# Varying a nanobody against regX3

Target, sensory transduction protein regX3 from a Lachnospiraceae bacterium: MELISRVKALLRRTKDMVETPVLTSGSIEVDTEKRIVTVNGAVCELTFKEFELLKMLLINQGIVLSRNKIMDQVWGFDYEGESRTVDMHIKTLRQKLGEGGGAIKTVRNVGYVMGR

Starting nanobody, numbered sequentially along the chain: DVQLVESGGGLVNPGGSLRLSCAASGRITSNNRMGWFRQAPGKEREFVVAIQWSGTSYDAVSLEGRFTISRDNAKNTVYLQINSLRPEDTAVYYCASREGDEDDLDIDPNSFPYWGQGTLVTVSS

Computed backbone of the complex, before any changes:
């Protein structure tokens, strides 16, 4: 009984580790487990918030995300920072992604979408 | 000048599916964007989904992935596959078209100069 329980625990841990996806959009590739971002194979250095923002955009590729939804997801429901925090992070993220930044589209008066 | 003709609307049971089509004619260029809006009774016309000439698409978040758009540029036709239909999807569905830079996204109905006649989708309750 104890041996079987130990084997089951090990298998569950292995399954959990394998379920972390690698996300892609064009030349952008994100390893969510290792928190590594590449653009055309070159490593792209992002801050913690820039990474979380990119991850959210990739998970929701093709879906228009309002600034409020992005703020809540990336900064949290109780964040009281400046209203333009999302816009500033999008700006720096686009700059760091280089040609890959073109995939992040602004939706006028709403928010942002990563093209599908 | 662009003309749009929708088809494929009808009465369906909850959980069913429909495929809407929008055929465009007239002067269509490679910066054309086509999309779908819908208007439920007593509601304002709301954005559903759009697709660019390149094939890149974007959706309203409330669709929960149930709507799939595609386009055939050779036929100037856009298709909307609607799955897992719910009573709240009952609306007149309008095809709309505009030209613009792929970076100039605006989902306001007033930013689209060309509209079809609409096709009614009714999901029985």
């Amino acid at each position: 009984m104890e041996l079987i329980s130990r084997v089951k625990a090990l298998l569950r841990r292995t399954k959990d580790m394998v379920e972390t996806p690698v996300l892609t959009s064009g030349s952008i590739e994100v390893d969510t487990e290792k928190r590594i971002v590449t653009v055309n194979g070159a490593v792209c250095e992002l801050t913690f918030k820039e990474f979380e923002l990119l991850k959210m955009l990739l998970i929701n590729q093709g879906i228009v995300l309002s600034r409020n939804k992005i703020m809540d997801q990336v900064w949290g429901f109780d964040y009281e920072g400046e209203s333009r925090t999302v816009d500033m992070h999008i700006k720096t993220l686009r700059q760091k992604l280089g040609e890959g930044g073109g995939a992040i589209k602004t939706v006028r008066n709403v928010g942002y979408v990563m093209g599908r | 000048d662009v003309q749009l003709v929708e088809s494929g609307g009808g009465l369906v049971n909850p959980g069913g599916s429909l495929r809407l089509s929008c055929a465009a004619s007239g002067r269509i260029t490679s910066n054309n964007r086509m999309g779908w809006f819908r208007q439920a009774p007593g509601k304002e016309r709301e954005f559903v989904v759009a697709i660019q000439w390149s094939g890149t698409s974007y959706d309203a978040v409330s669709l929960e992935g149930r709507f799939t758009i595609s386009r055939d540029n050779a036929k100037n036709t856009v298709y909307l596959q609607i799955n897992s239909l719910r009573p709240e999807d009952t609306a007149v569905y309008y095809c709309a078209s505009r030209e613009g830079d792929e970076d100039d996204l605006d989902i306001d109905p007033n930013s689209f100069p060309y509209w079809g006649q609409g096709t009614l989708v009714t999901v029985s309750s």

All structures and binding changes described here were predicted by a computational model, not measured.

## Variant 1: L105F

The L105F swap in CDR3 gave a predicted loss. The binder's Leu105 had rested against the target's Lys105 and Val107 and made a backbone hydrogen bond with Arg108. With phenylalanine, the model could not place the nanobody reliably, so poor room for the ring was only a possible explanation. The starting design remained the template, the best design so far and the basis for the next variant.

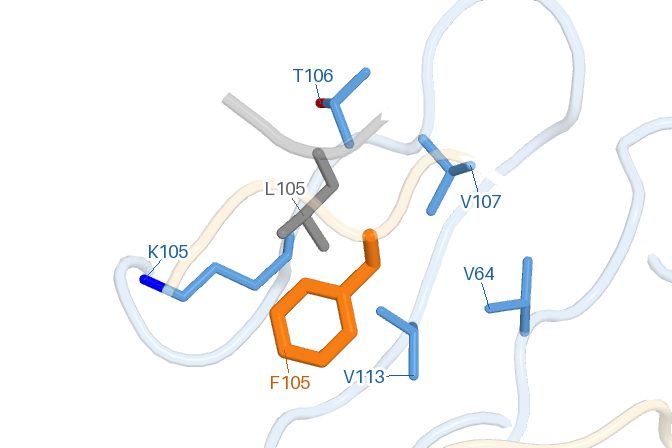
L105F near the target's Lys105 and Val107, with the old side chain gray, the new one orange and target residues blue. Each close-up shows one of several predicted models, with close polar atoms joined by dashes; the discussion ignores those that don't recur across predictions.

## Variant 2: D104V

The predicted effect of D104V, also in CDR3, was positive. The binder's Asp104 had formed a salt bridge with the target's Arg108, whereas valine lay against that residue, and the binder's Asp103 gained a backbone hydrogen bond with the target's Thr106. Arginine has a hydrocarbon stem as well as a charged tip, so a nonpolar neighbor may have suited it while helping the loop settle. This variant became the template.

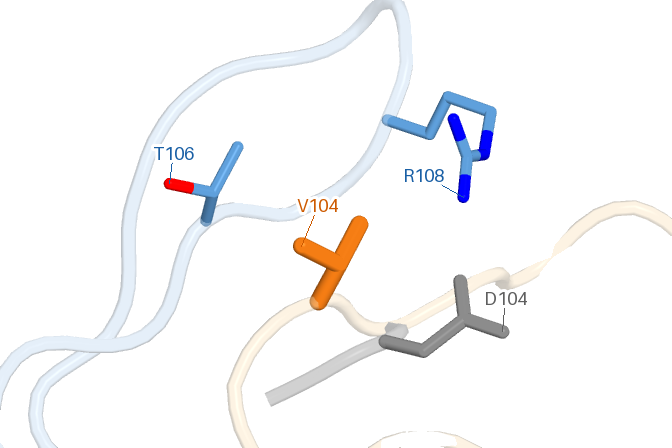
D104V beside the target's Thr106 and Arg108.

## Variant 3: Q52E/D59E/D106E

Together, Q52E/D59E/D106E produced a large predicted gain. In CDR2, Glu59 kept the backbone hydrogen bonds to the target's Gly62 and Val64. It also contacted Ile63 and formed a salt bridge with Arg116 that the template lacked, plausibly through its longer reach. Glu52, like the glutamine before it, only grazed the target's Lys105, and Glu106 in CDR3 retained the salt bridge to Arg108.

The binder's Tyr58 gained contact with the target's Gly115, while its Asp103 and Leu105 lost their contacts with Lys105, and Leu105 its backbone bond to Arg108. No single swap could be credited, and all three entered the template.

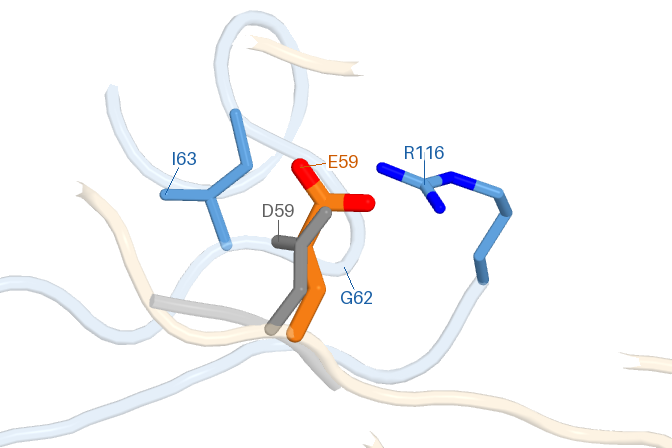
D59E with the target's Gly62, Ile63 and Arg116.

## Variant 4: L105F

On the new template, L105F brought a large predicted loss. Phenylalanine preserved leucine's backbone bond to the target's Thr106 and its contact with Val107, and added a backbone bond to Arg108. The binder's Ile107 also reached the target's Val110. These contacts did not explain the loss, but a second setback suggested that the rigid ring fitted less well than leucine, which was kept.

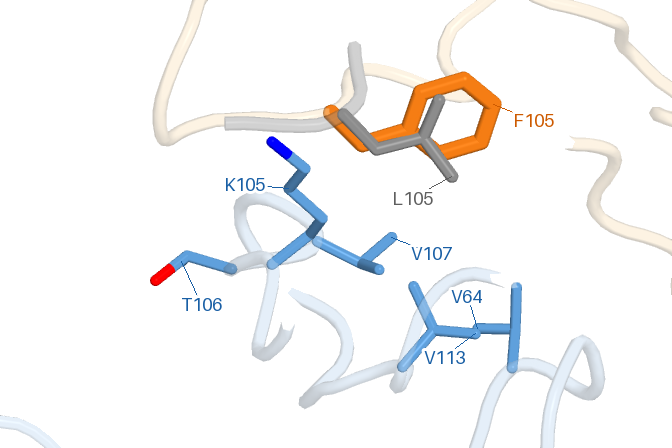
L105F beside the target's Thr106 and Val107.

## Variant 5: T56E/Y58T/D101Q

For T56E/Y58T/D101Q, the predicted effect was strongly negative. In CDR2, Glu56 kept threonine's contact with the target's Gly115, touched Arg116 and formed a salt bridge with Lys105. However, the binder's Tyr58 had spanned the target's Lys105, Val113 and Gly115, and the smaller threonine reached only Val113. Position 101 in CDR3 stayed at the fringe of the interface. The lost aromatic surface may have outweighed the new charge pair, though the swaps were not separated. The template was unchanged.

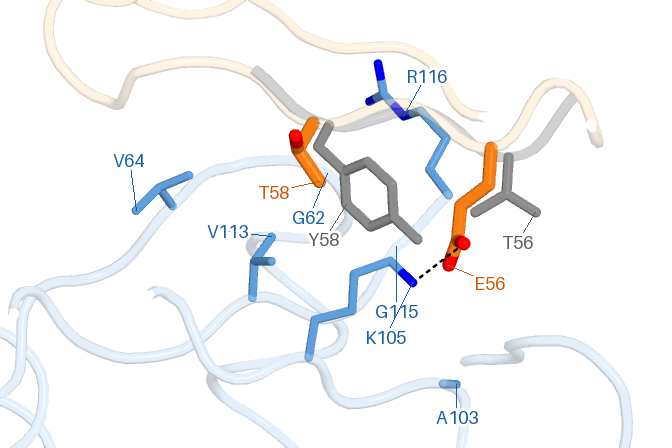
Y58T and T56E near the target's Lys105, Val113, Gly115 and Arg116.

## Variant 6: T29S/V104D/L105I

A predicted loss followed T29S/V104D/L105I. Position 29 in CDR1 had no lasting target contact with either residue. The binder's Asp104 restored the salt bridge to the target's Arg108, and Ile105 added contacts with Lys105 and Arg108. Meanwhile, the binder's Asp103 lost its backbone bond to the target's Thr106, and Tyr58 slipped away from Lys105 and Gly115. Undoing the favorable valine swap was a likely contributor, and the variant was dropped.

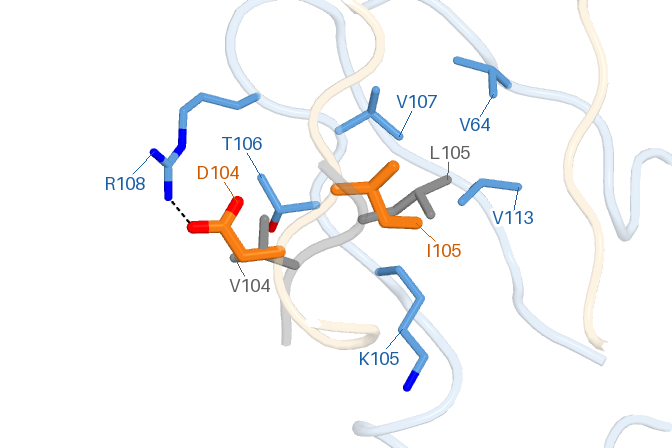
L105I and V104D beside the target's Lys105, Thr106, Val107 and Arg108.

## Variant 7: Y58H

Y58H had a strongly negative predicted effect. The binder's tyrosine had covered the target's Lys105, Val113 and Gly115, but histidine yielded no dependable model of the complex. Its smaller, more polar ring may have been a poor cover for this patch. Tyr58 stayed.

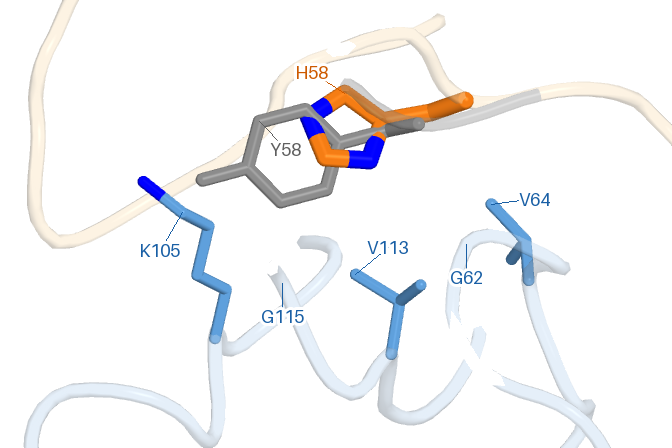
Y58H near the target's Lys105, Val113 and Gly115.

## Variant 8: V104S

V104S led to a large predicted loss. Serine touched the target's Thr106 instead of Arg108, and the binder's Glu106 lost its salt bridge to that arginine. Valine's nonpolar bulk may therefore have helped hold Arg108 where the glutamate could pair with it. The template kept Val104.

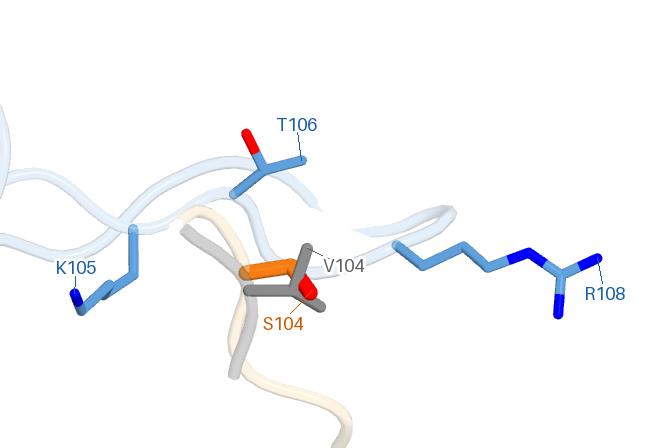
V104S with the target's Thr106 and Arg108.

## Variant 9: Y58R/E59R/V104L

The predicted effect of Y58R/E59R/V104L was strongly negative. No trustworthy binding arrangement emerged, so the new contacts could not be read. The swaps removed the binder's Tyr58 ring, enlarged the side chain beside the target's Arg108 and put a positive charge where Glu59 had paired with the target's Arg116. Repulsion from this basic surface was plausible but not isolated. None of the swaps was retained.

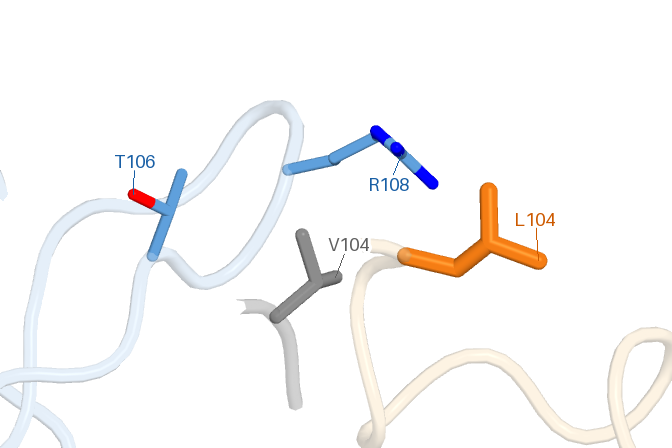
V104L near the target's Thr106 and Arg108, with the variant laid onto the earlier design's pose.

## Variant 10: E59D/L105I/S111A

E59D/L105I/S111A resulted in a large predicted loss. The binder's shorter Asp59 kept its backbone bonds and the salt bridge to the target's Arg116 but no longer touched Ile63, and the binder's Ser57 lost its backbone bond to Arg116. In CDR3, Ile105 again added contacts with the target's Lys105 and Arg108, while position 111 made no persistent contact before or after. A looser CDR2 fit may have contributed, although isoleucine could also have been costly. The template stood.

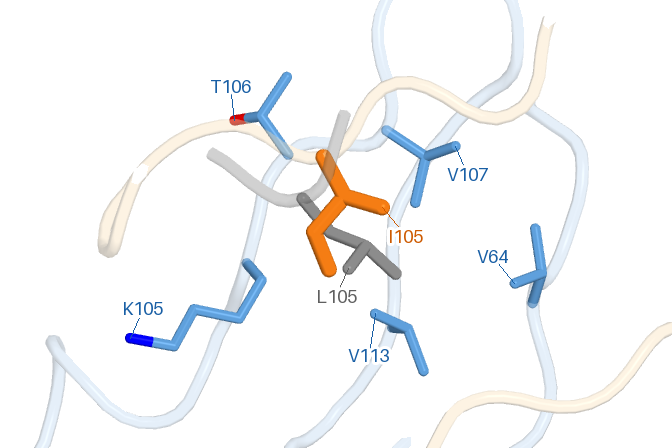
L105I beside the target's Lys105, Thr106 and Val107.

## Variant 11: Y58F

With Y58F came a large predicted loss. The binder's phenylalanine contacted the same target residues as tyrosine, Lys105, Val113 and Gly115, so the contacts offered no explanation. The two side chains differ only by a hydroxyl, which implied that this group mattered and that an aromatic ring alone was not enough. Tyrosine was retained.

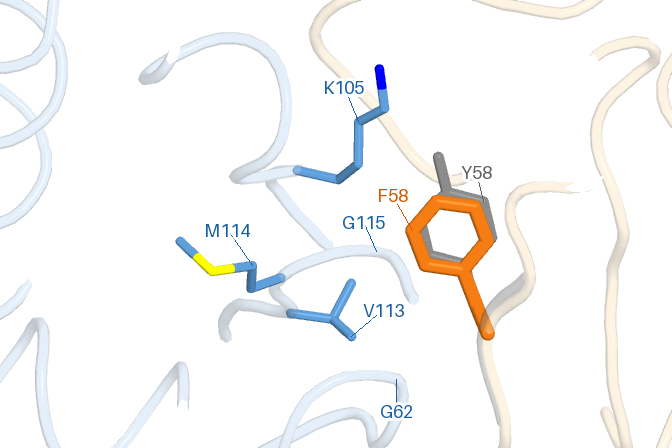
Y58F near the target's Lys105, Val113 and Gly115, with the old binder laid onto the new pose.

## Variant 12: T56A

The predicted effect of T56A was negative. The binder's threonine had sat against the target's Gly115, whereas alanine merely brushed Arg116. Glycine has no side chain, so a partner must approach its backbone closely, and alanine was probably too small to do so. Thr56 remained in the template.

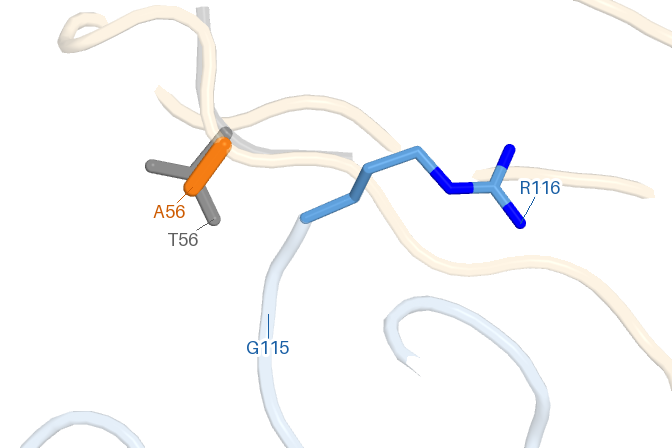
T56A beside the target's Gly115 and Arg116.

## Variant 13: D101E

D101E was essentially neutral in the prediction. The binder's aspartate had skimmed the target's Lys105, and glutamate skimmed both Lys105 and Arg108. The binder's neighboring Glu102 lost a hydrogen bond involving the backbone to Lys105. Keeping the charge at a peripheral position apparently changed little, and the template was not replaced.

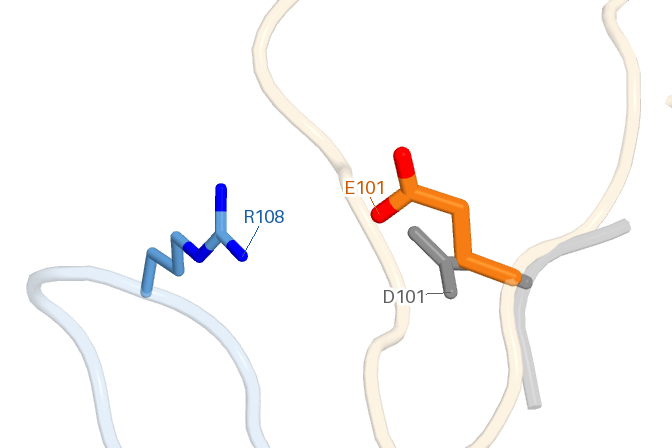
D101E near the target's Arg108.

## Variant 14: T56L/V104F/L105M

A large predicted loss accompanied T56L/V104F/L105M. The binder's Leu56 extended its contact from the target's Gly115 to Arg116, and Phe104 touched Thr106 as well as Arg108. Met105 kept the backbone bond to the target's Thr106 but lost leucine's contact with Val107. Giving up that nonpolar contact may have cost more than the added bulk supplied, though any of the swaps could have been responsible. All were discarded.

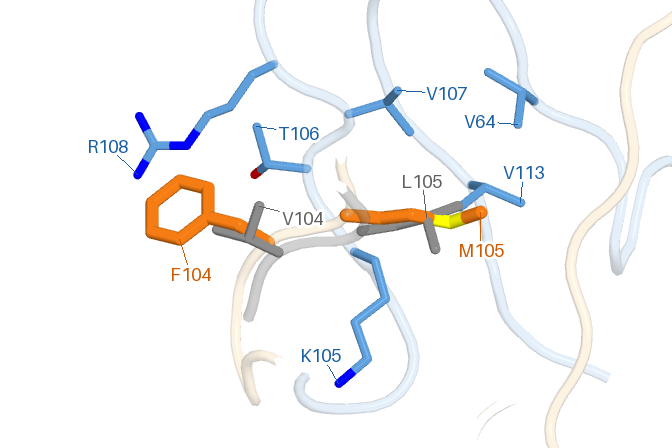
L105M and V104F near the target's Thr106, Val107 and Arg108.

## Variant 15: R33Y

R33Y in CDR1 gave a predicted gain. Neither arginine nor tyrosine contacted the target consistently, but the binder's Asp101 acquired a salt bridge with the target's Arg108. The effect was presumably indirect: removing a positive charge may have freed the acidic CDR3 or eased its approach to a basic surface. This variant became the template.

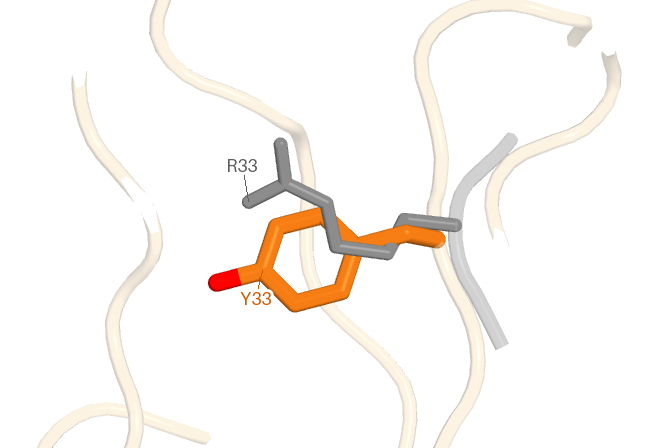
R33Y, with no target residue close enough to be drawn.

## Variant 16: Y58W/D101M/L105I

The combination Y58W/D101M/L105I had a negative predicted effect. The binder's Trp58 touched the target's Val64 and Val113 but left Lys105 and Gly115, and uncharged Met101 could not keep the salt bridge to Arg108. Ile105 added a backbone bond to that arginine. The binder also lost the salt bridge from Glu59 to the target's Arg116 and a hydrogen bond from Asp103 to Arg94. Weaker charge pairing in both loops was a plausible cause, and the template was kept.

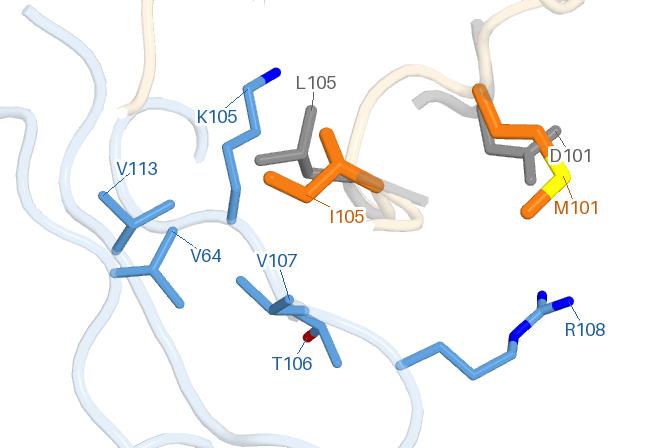
L105I and D101M near the target's Thr106, Val107 and Arg108.

## Variant 17: G55K/T56I/D103E

G55K/T56I/D103E showed a predicted loss. In CDR2, Lys55 stayed marginal to the target's Arg116, and Ile56 kept the contact with Gly115. In CDR3, Glu103 preserved the hydrogen bonds to the target's Arg94 and Thr106. The binder's Glu52 gained a salt bridge to the target's Lys105, but its Asp101 traded the Arg108 salt bridge for a hydrogen bond to Lys105. That trade, or the added positive charge near Arg116, may have been unfavorable. The swaps were not adopted.

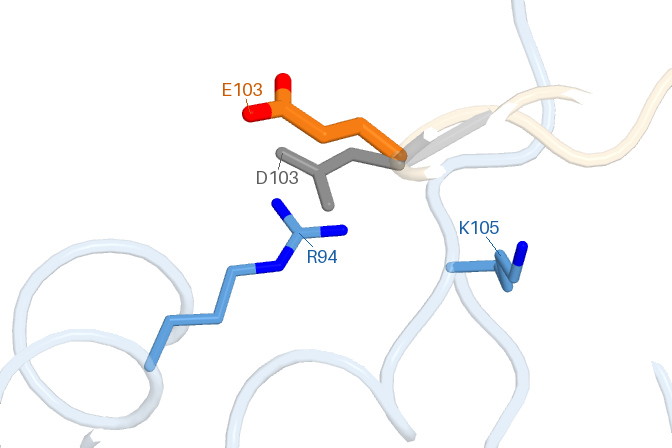
D103E with the target's Arg94 and Lys105.

## The resulting design

Variant 15 was the best overall. It carried R33Y/Q52E/D59E/D104V/D106E and showed a large predicted gain over the start, with a confidently modelled interface.

Final sequence: DVQLVESGGGLVNPGGSLRLSCAASGRITSNNYMGWFRQAPGKEREFVVAIEWSGTSYEAVSLEGRFTISRDNAKNTVYLQINSLRPEDTAVYYCASREGDEDVLEIDPNSFPYWGQGTLVTVSS

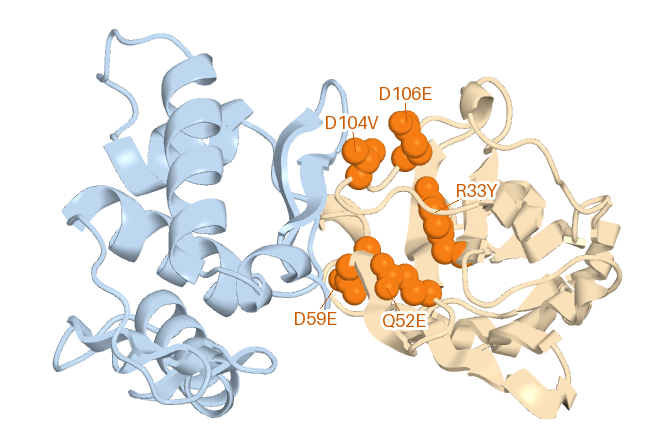
The whole final complex, with the target pale blue, the binder pale orange and side chains that differ from the start as orange spheres.

## What this target wants from a binder

The predictions favored an acidic binder with well-fitted nonpolar contacts and backbone hydrogen bonds along the target's strands and loops. In CDR2, they favored tyrosine at 58 over the target's Lys105, Val113 and Gly115, threonine at 56 against Gly115, and glutamate at 59 reaching Ile63 and Arg116. In CDR3, they favored leucine at 105 against the target's Val107 and a compact valine at 104 beside Arg108, with acidic residues at 101 and 106 pairing with that arginine. Away from direct contact, tyrosine was preferred to arginine at binder position 33.

Single swaps argued against phenylalanine or histidine at binder position 58, alanine at 56, serine or aspartate at 104, and phenylalanine at 105. The evidence was weaker for swaps tried only in combination, including the favored Glu59 and Glu106 and the disfavored Ile105 and added CDR2 positive charges. Extra contacts alone were a poor guide, since several variants gained them and still showed a predicted loss.